Q: What surface does this 67-residue minibinder cover on its target, a MarR family transcriptional regulator from Anaerofustis stercorihominis?

Target: MDKKIKFNIIKYTSKLHRKSQMYVNEQVKNLDITGGQVPFIKILCENGEIIQNEFCRFLDMDKSTVAKMMVKLESEGYIIKTNNKTDNRSTYIKPTKKSYEIYPKLKRIEQNWFNEITNDFSDIEKLIFFDLIKKATYNAGYFFDRCDN

Starting binder: NPEIDRLLEELYSLEDAEEAVRDEVAEQGEMSPENSAELKRLGRQIAEVAAKAIKLYREQQAEEAAQ

The two are predicted to dock like this:
Amino acid sequence: MDKKIKFNIIKYTSKLHRKSQMYVNEQVKNLDITGGQVPFIKILCENGEIIQNEFCRFLDMDKSTVAKMMVKLESEGYIIKTNNKTDNRSTYIKPTKKSYEIYPKLKRIEQNWFNEITNDFSDIEKLIFFDLIKKATYNAGYFFDRCDN
Amino acid sequence: NPEIDRLLEELYSLEDAEEAVRDEVAEQGEMSPENSAELKRLGRQIAEVAAKAIKLYREQQAEEAAQ
């Protein structure tokens, strides 16, 4: 088997990302949230309470983008901010009841999309596909860490 | 492959259990320490069973290619 695969991965990851954004935006257009808010609310409900800087890691976003989203989500009643009593530089984010009320819909949106894009995959192929995407994502992050220019 | 099928069925059962805890959290409107601990335990079990299924599938493919 040839160890080197000559595929244009950038083309397909870009198209998949854009279609994923289109799907989420369509699914939430009748809800009082934006597609950009979906991953924040979903991750927060799944973890219960999270340090604000951890969103940067979870979502691969810069601090200013995360800070702006936290302000917006707080003003809309989806989150509560608290300070860490032992370290006042740590901002803790907790989801409100409003977040938990919408969360089941957000979870279904993600699962439905995965099912749509893997419709003709076997169950083991779905598992491997997800595992390989996670590994590729890790490798991409590691590349930039060691290329510290 | 019956062993891969058994592992996939175990994964489905674990994912159903995880979903049940997440539904409880959503209904309560908060994450208890017990909920958090159970989700971490289920996450580890899911990762372990998934790794076993993938490993076995790759071994099967390697054996079939060697024939």

A: Its two helices and connecting loop cover a hydrophobic patch at target I124, L127 and I128, and a more polar area around E46, Y100 and K107. The structures are computed, so every binding effect is a prediction, not a measurement. Each design makes swaps in the baseline, the best binder so far.

Q: With R to Q at position 22 and D to P at position 23, would the binder lose grip?

A: Yes, its predicted grip loosens sharply. Beforehand, binder R22 rests on target E46 and binder D23 forms a salt bridge with target K107; afterward, no reliable placement emerges. Proline may disrupt the first helix, but neither swap is isolated.

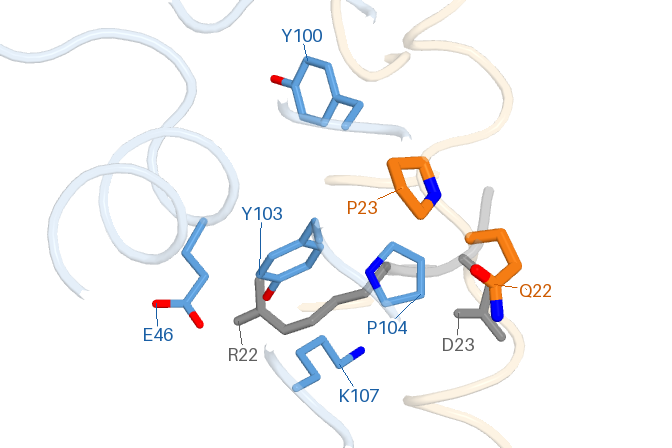
R to Q at position 22 and D to P at position 23 near target E46 and K107, with old side chains gray, new orange and target blue. Only one of the repeated predictions is pictured each time, with dashes for its possible hydrogen bonds; some don't hold up in repeat predictions, and the text doesn't count them.

Q: How does D to E at position 23 with A to L at position 53 stack up against the baseline?

A: Behind it in predicted binding. Binder E23 keeps its charge but loses the bridge to target K107, suggesting that length matters. Binder L53 presses on target I124 and L127, which alanine only grazes, yet the pair brings no gain.

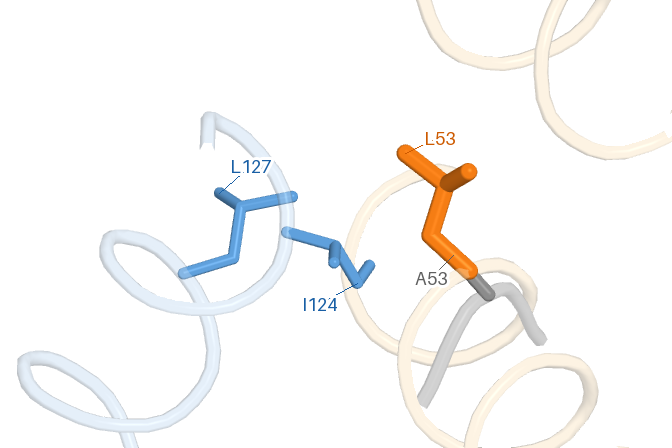
A to L at position 53, by target I124 and L127.

Q: Is it true that L to H at position 11 with G to S at position 29 leaves binding unaffected?

A: No, predicted binding rises, and this becomes the baseline. Binder H11 keeps leucine's contact with target L127, while S29 in the loop settles against target K97 and Y100, where glycine only skims Y100. Binder L8 also gains target D123 and I124, though binder E19 eases off target K107.

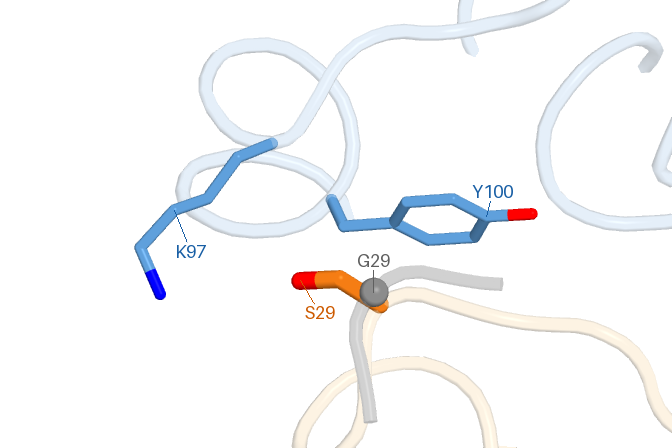
G to S at position 29, by target K97 and Y100.

Q: Does E to V at position 30 with I to L at position 54 retain, exceed or fall short of baseline binding?

A: It is predicted to fall far short. Binder position 30 still grazes target Y100, and position 54 still meets target L127, I128 and D131. Binder R58 even gains a salt bridge to target D131, so the contacts don't explain the loss.

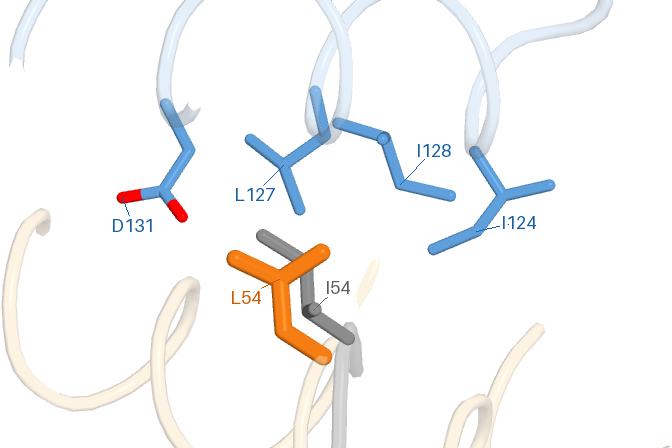
I to L at position 54, by target L127, I128 and D131.

Q: How's binding affected by R to G at position 22 with A to L at position 26?

A: Very negatively, as modelled. Binder L26 extends beyond target P104 to Y100 and Y103, but G22 gives up target E46, and the K107 bridge disappears. Binder L8 and S29 also lose some contact. Glycine may loosen the helix, or leucine may displace it.

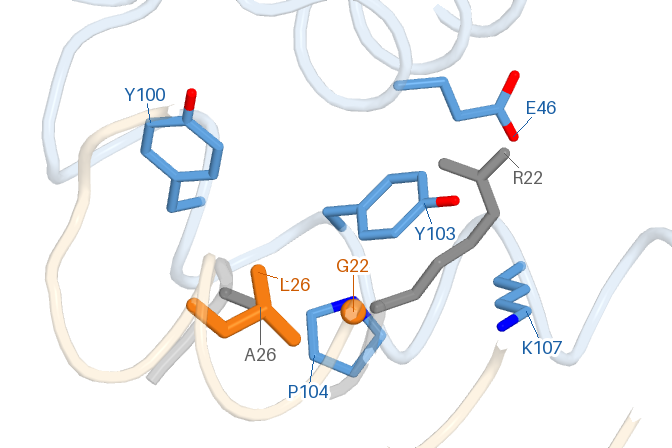
R to G at position 22 and A to L at position 26, by target E46, Y100 and P104.

Q: With S to D at position 29 and I to F at position 54, would the binder lose grip?

A: Yes, its expected grip is far looser. With no trustworthy bound arrangement, the new contacts are unknown. Phenylalanine may be too bulky for isoleucine's place against target L127, I128 and D131, though the aspartate could contribute.

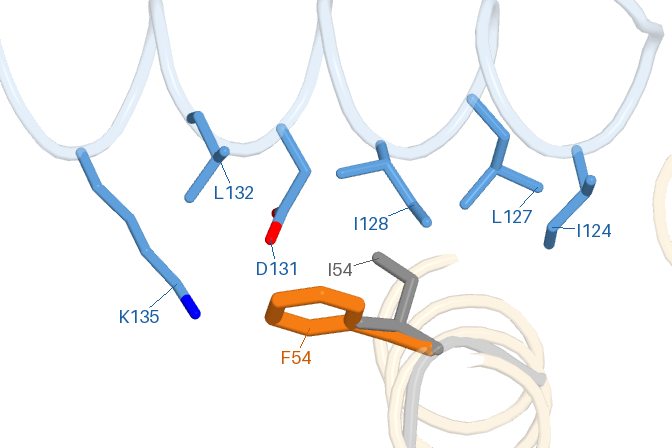
I to F at position 54, by target L127, I128 and D131.

Q: How does L to E at position 8 with E to K at position 19 compare with the baseline?

A: Behind it, by prediction. Binder E8 trades leucine's packing for a hydrogen bond to the backbone of target I124, placing negative charge beside target D123. Binder K19 finds no lasting partner, and the K107 bridge goes. Repulsion is plausible at both sites.

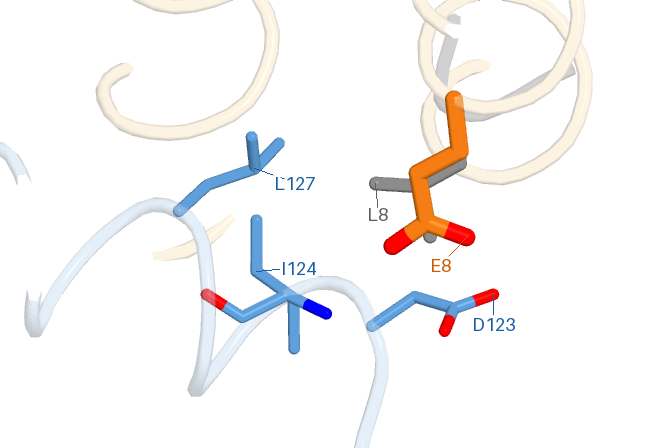
L to E at position 8, by target D123, I124 and L127.

Q: Is binding unaffected by L to A at position 8 with R to S at position 58?

A: No, computed binding drops steeply. Binder L8 lies against target D123, I124 and L127, whereas alanine scarcely reaches D123. Binder S58 removes a positive charge near target K135, seemingly a relief, so lost hydrophobic packing is the likelier cause.

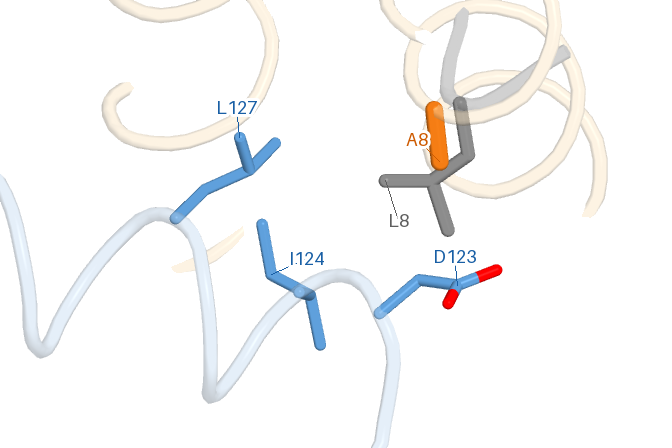
L to A at position 8, by target D123, I124 and L127.

Q: Does S to G at position 29 with A to E at position 47 retain, exceed or fall short of baseline binding?

A: It roughly retains predicted binding, and the baseline stays. Binder position 47 has no stable contact either way. G29 surrenders most contact with target K97 and Y100, while binder E19 and R22 gain some elsewhere, suggesting that serine is dispensable.

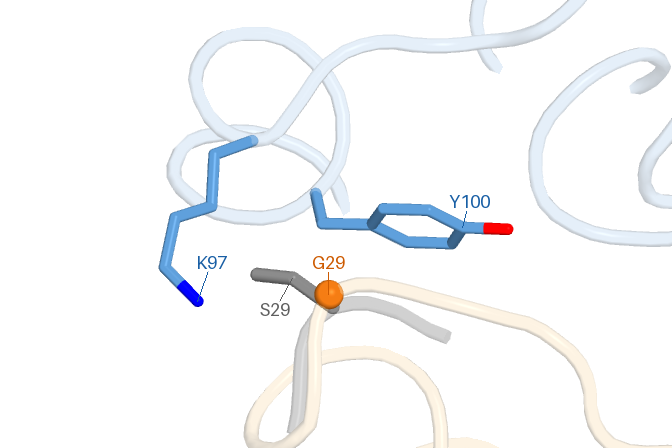
S to G at position 29, by target K97 and Y100.

Q: How's binding affected by S to G at position 29 with A to L at position 53?

A: The predicted effect is strongly negative. Binder G29 only brushes target K97 and Y100. Binder L53 meets target I124 and L127, while binder L8 loses I124. Since the previous design tolerates glycine, crowding by leucine seems more likely responsible.

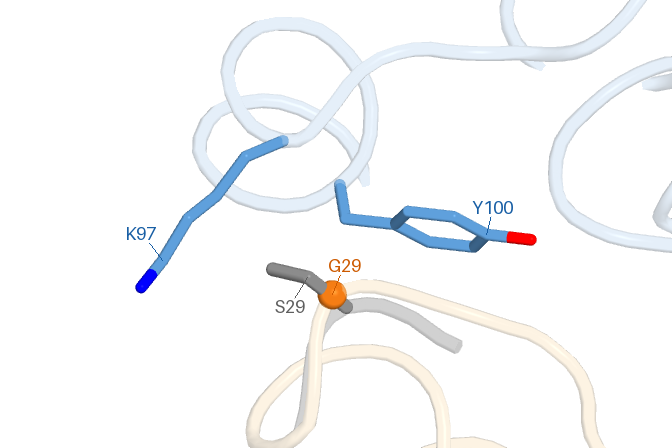
S to G at position 29, by target K97 and Y100.

Q: Would S to E at position 29 with I to V at position 54 cost the binder grip?

A: Yes, its modelled grip loosens. Binder E29 keeps target K97 but loses Y100, and the shorter V54 keeps target L127 and I128 but loses D131. The K107 bridge also breaks, leaving several possible causes.

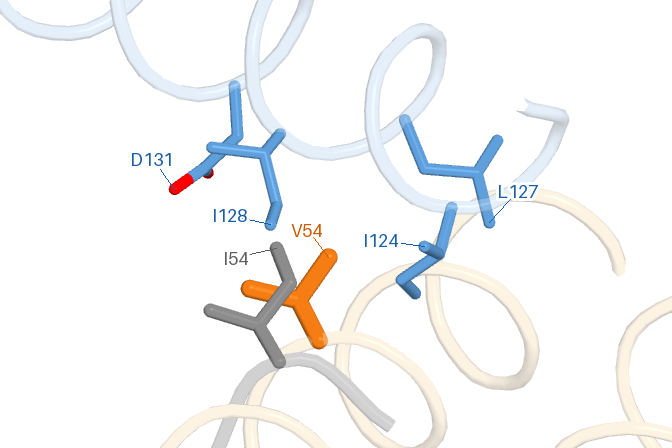
I to V at position 54, by target L127, I128 and D131.

Q: How does E to H at position 19 with I to V at position 54 stack up?

A: Behind the baseline in predicted binding. Binder H19 hydrogen-bonds to target K107 and Q111, which glutamate hardly reaches, but V54 holds only target I128. Lost hydrophobic contact may outweigh the polar gains.

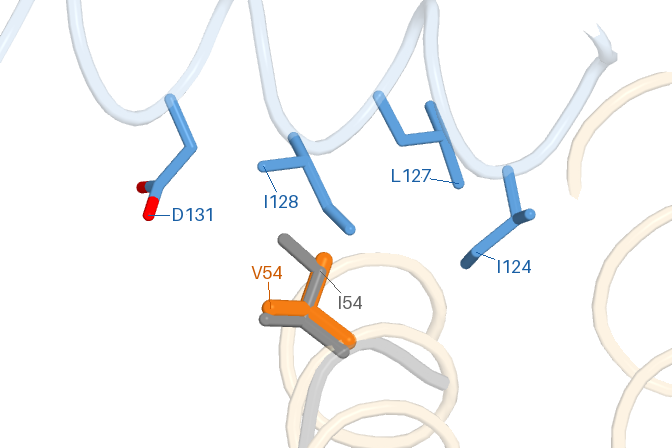
I to V at position 54, by target L127, I128 and D131.

Q: Is it true that R to N at position 22 with A to M at position 26 leaves binding unaffected?

A: No, expected binding drops. Binder N22 loses target E46, while M26 keeps target P104 and adds E101. The K107 bridge vanishes, and binder L8 and S29 lose contacts, as in the earlier design that shrinks position 22 and enlarges 26.

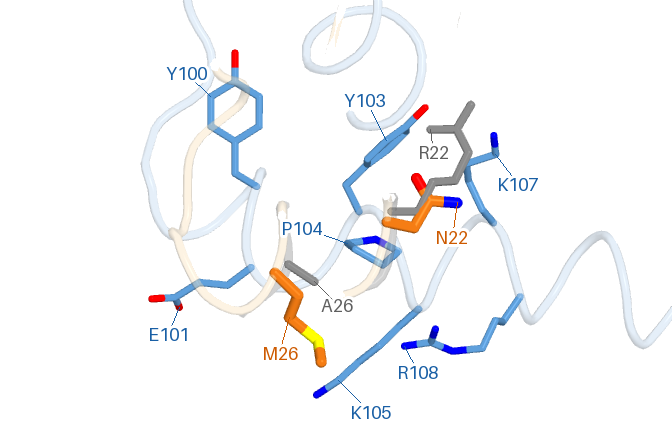
R to N at position 22 and A to M at position 26, by target E101, P104 and K107, with the old binder overlaid on the new pose.

Q: Does I to V at position 4 with Y to K at position 12 retain, exceed or fall short of baseline binding?

A: It exceeds it in the predictions and becomes the baseline. Binder V4 now grazes target I124. Binder Y12 hydrogen-bonds to target D123 in the starting design but has no stable partner by this stage, nor does K12. The contacts leave the gain unexplained.

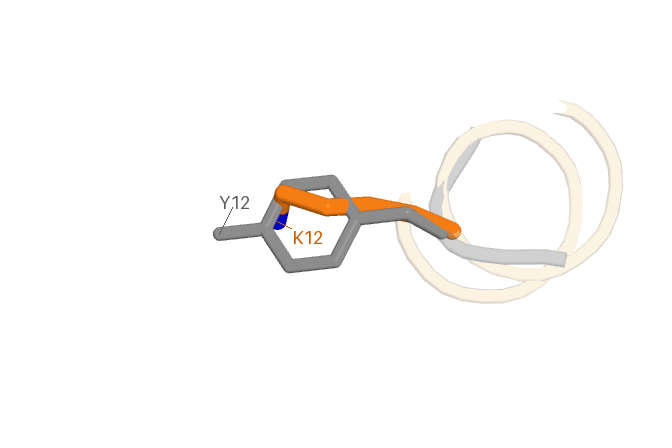
Y to K at position 12, with no target residue near enough to draw.

Q: How's binding affected by D to W at position 23 with Y to R at position 57?

A: Negatively, as computed. Binder W23 rests on target P104, giving up the K107 bridge. Binder R57 keeps target I124 but loses I128, a hydrophobic surface that probably suits tyrosine's ring better.

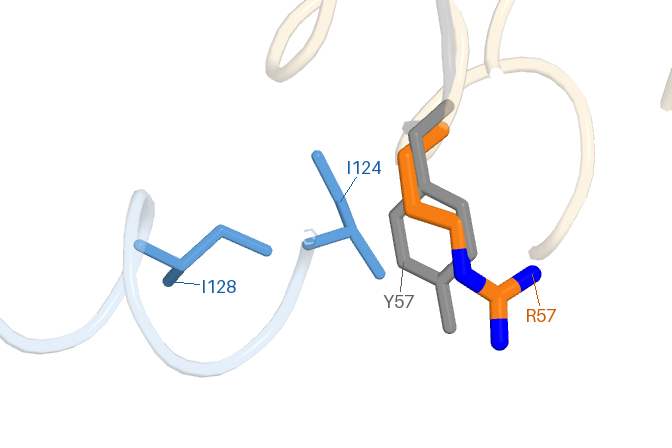
Y to R at position 57, by target I124 and I128.

Q: On this baseline, would S to G at position 29 with A to L at position 53 loosen the grip?

A: Yes, the predicted grip weakens greatly. Binder G29 just skims target Y100. Binder L53 takes up target I124 and L127 while binder L8 loses both, suggesting that the leucines compete for one surface.

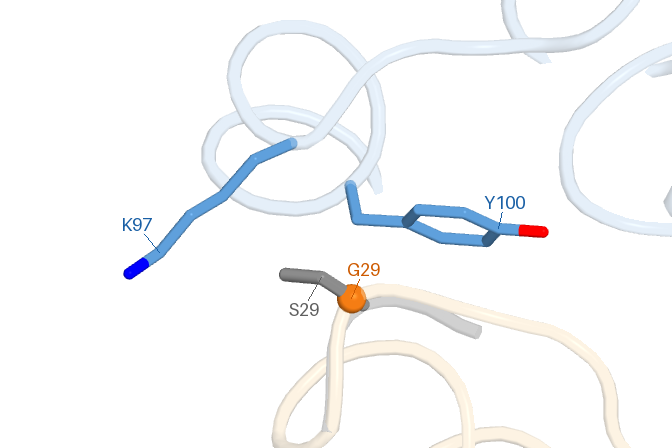
S to G at position 29, by target K97 and Y100.

Q: Which design is best overall?

A: The one carrying I to V at position 4, L to H at position 11, Y to K at position 12 and G to S at position 29. It is predicted to bind far better than the start.

Final binder: NPEVDRLLEEHKSLEDAEEAVRDEVAEQSEMSPENSAELKRLGRQIAEVAAKAIKLYREQQAEEAAQ

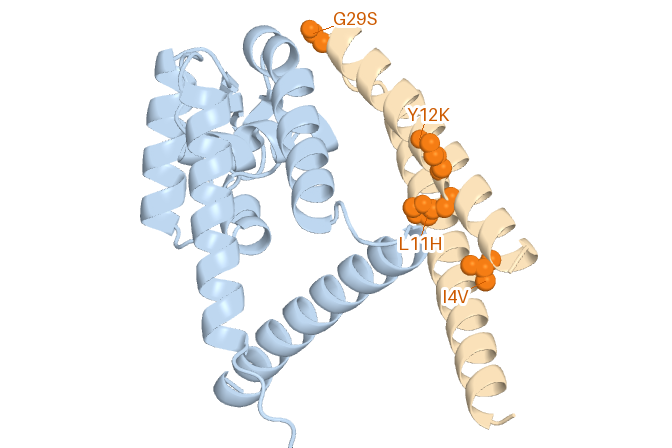
The final complex, with the target pale blue, the binder pale orange and changed side chains as orange spheres.

Q: What does this target want from a binder?

A: The predictions favor closely fitted hydrophobic side chains over target I124, L127 and I128: leucine at binder position 8, isoleucine at 54 and tyrosine at 57, with H11 alongside and a small alanine at 53. On the polar side, they favor binder R22 against target E46, D23 bridging to target K107, and a compact A26 on target P104. Binder V25 and S29 cover target Y100, though the serine appears replaceable.

Because the swaps come in pairs, individual blame is an inference. Still, the predictions disfavor shrinking or charging binder position 8, enlarging 26 or 53, and replacing R22, D23, I54 or Y57, even where a design gains new contacts.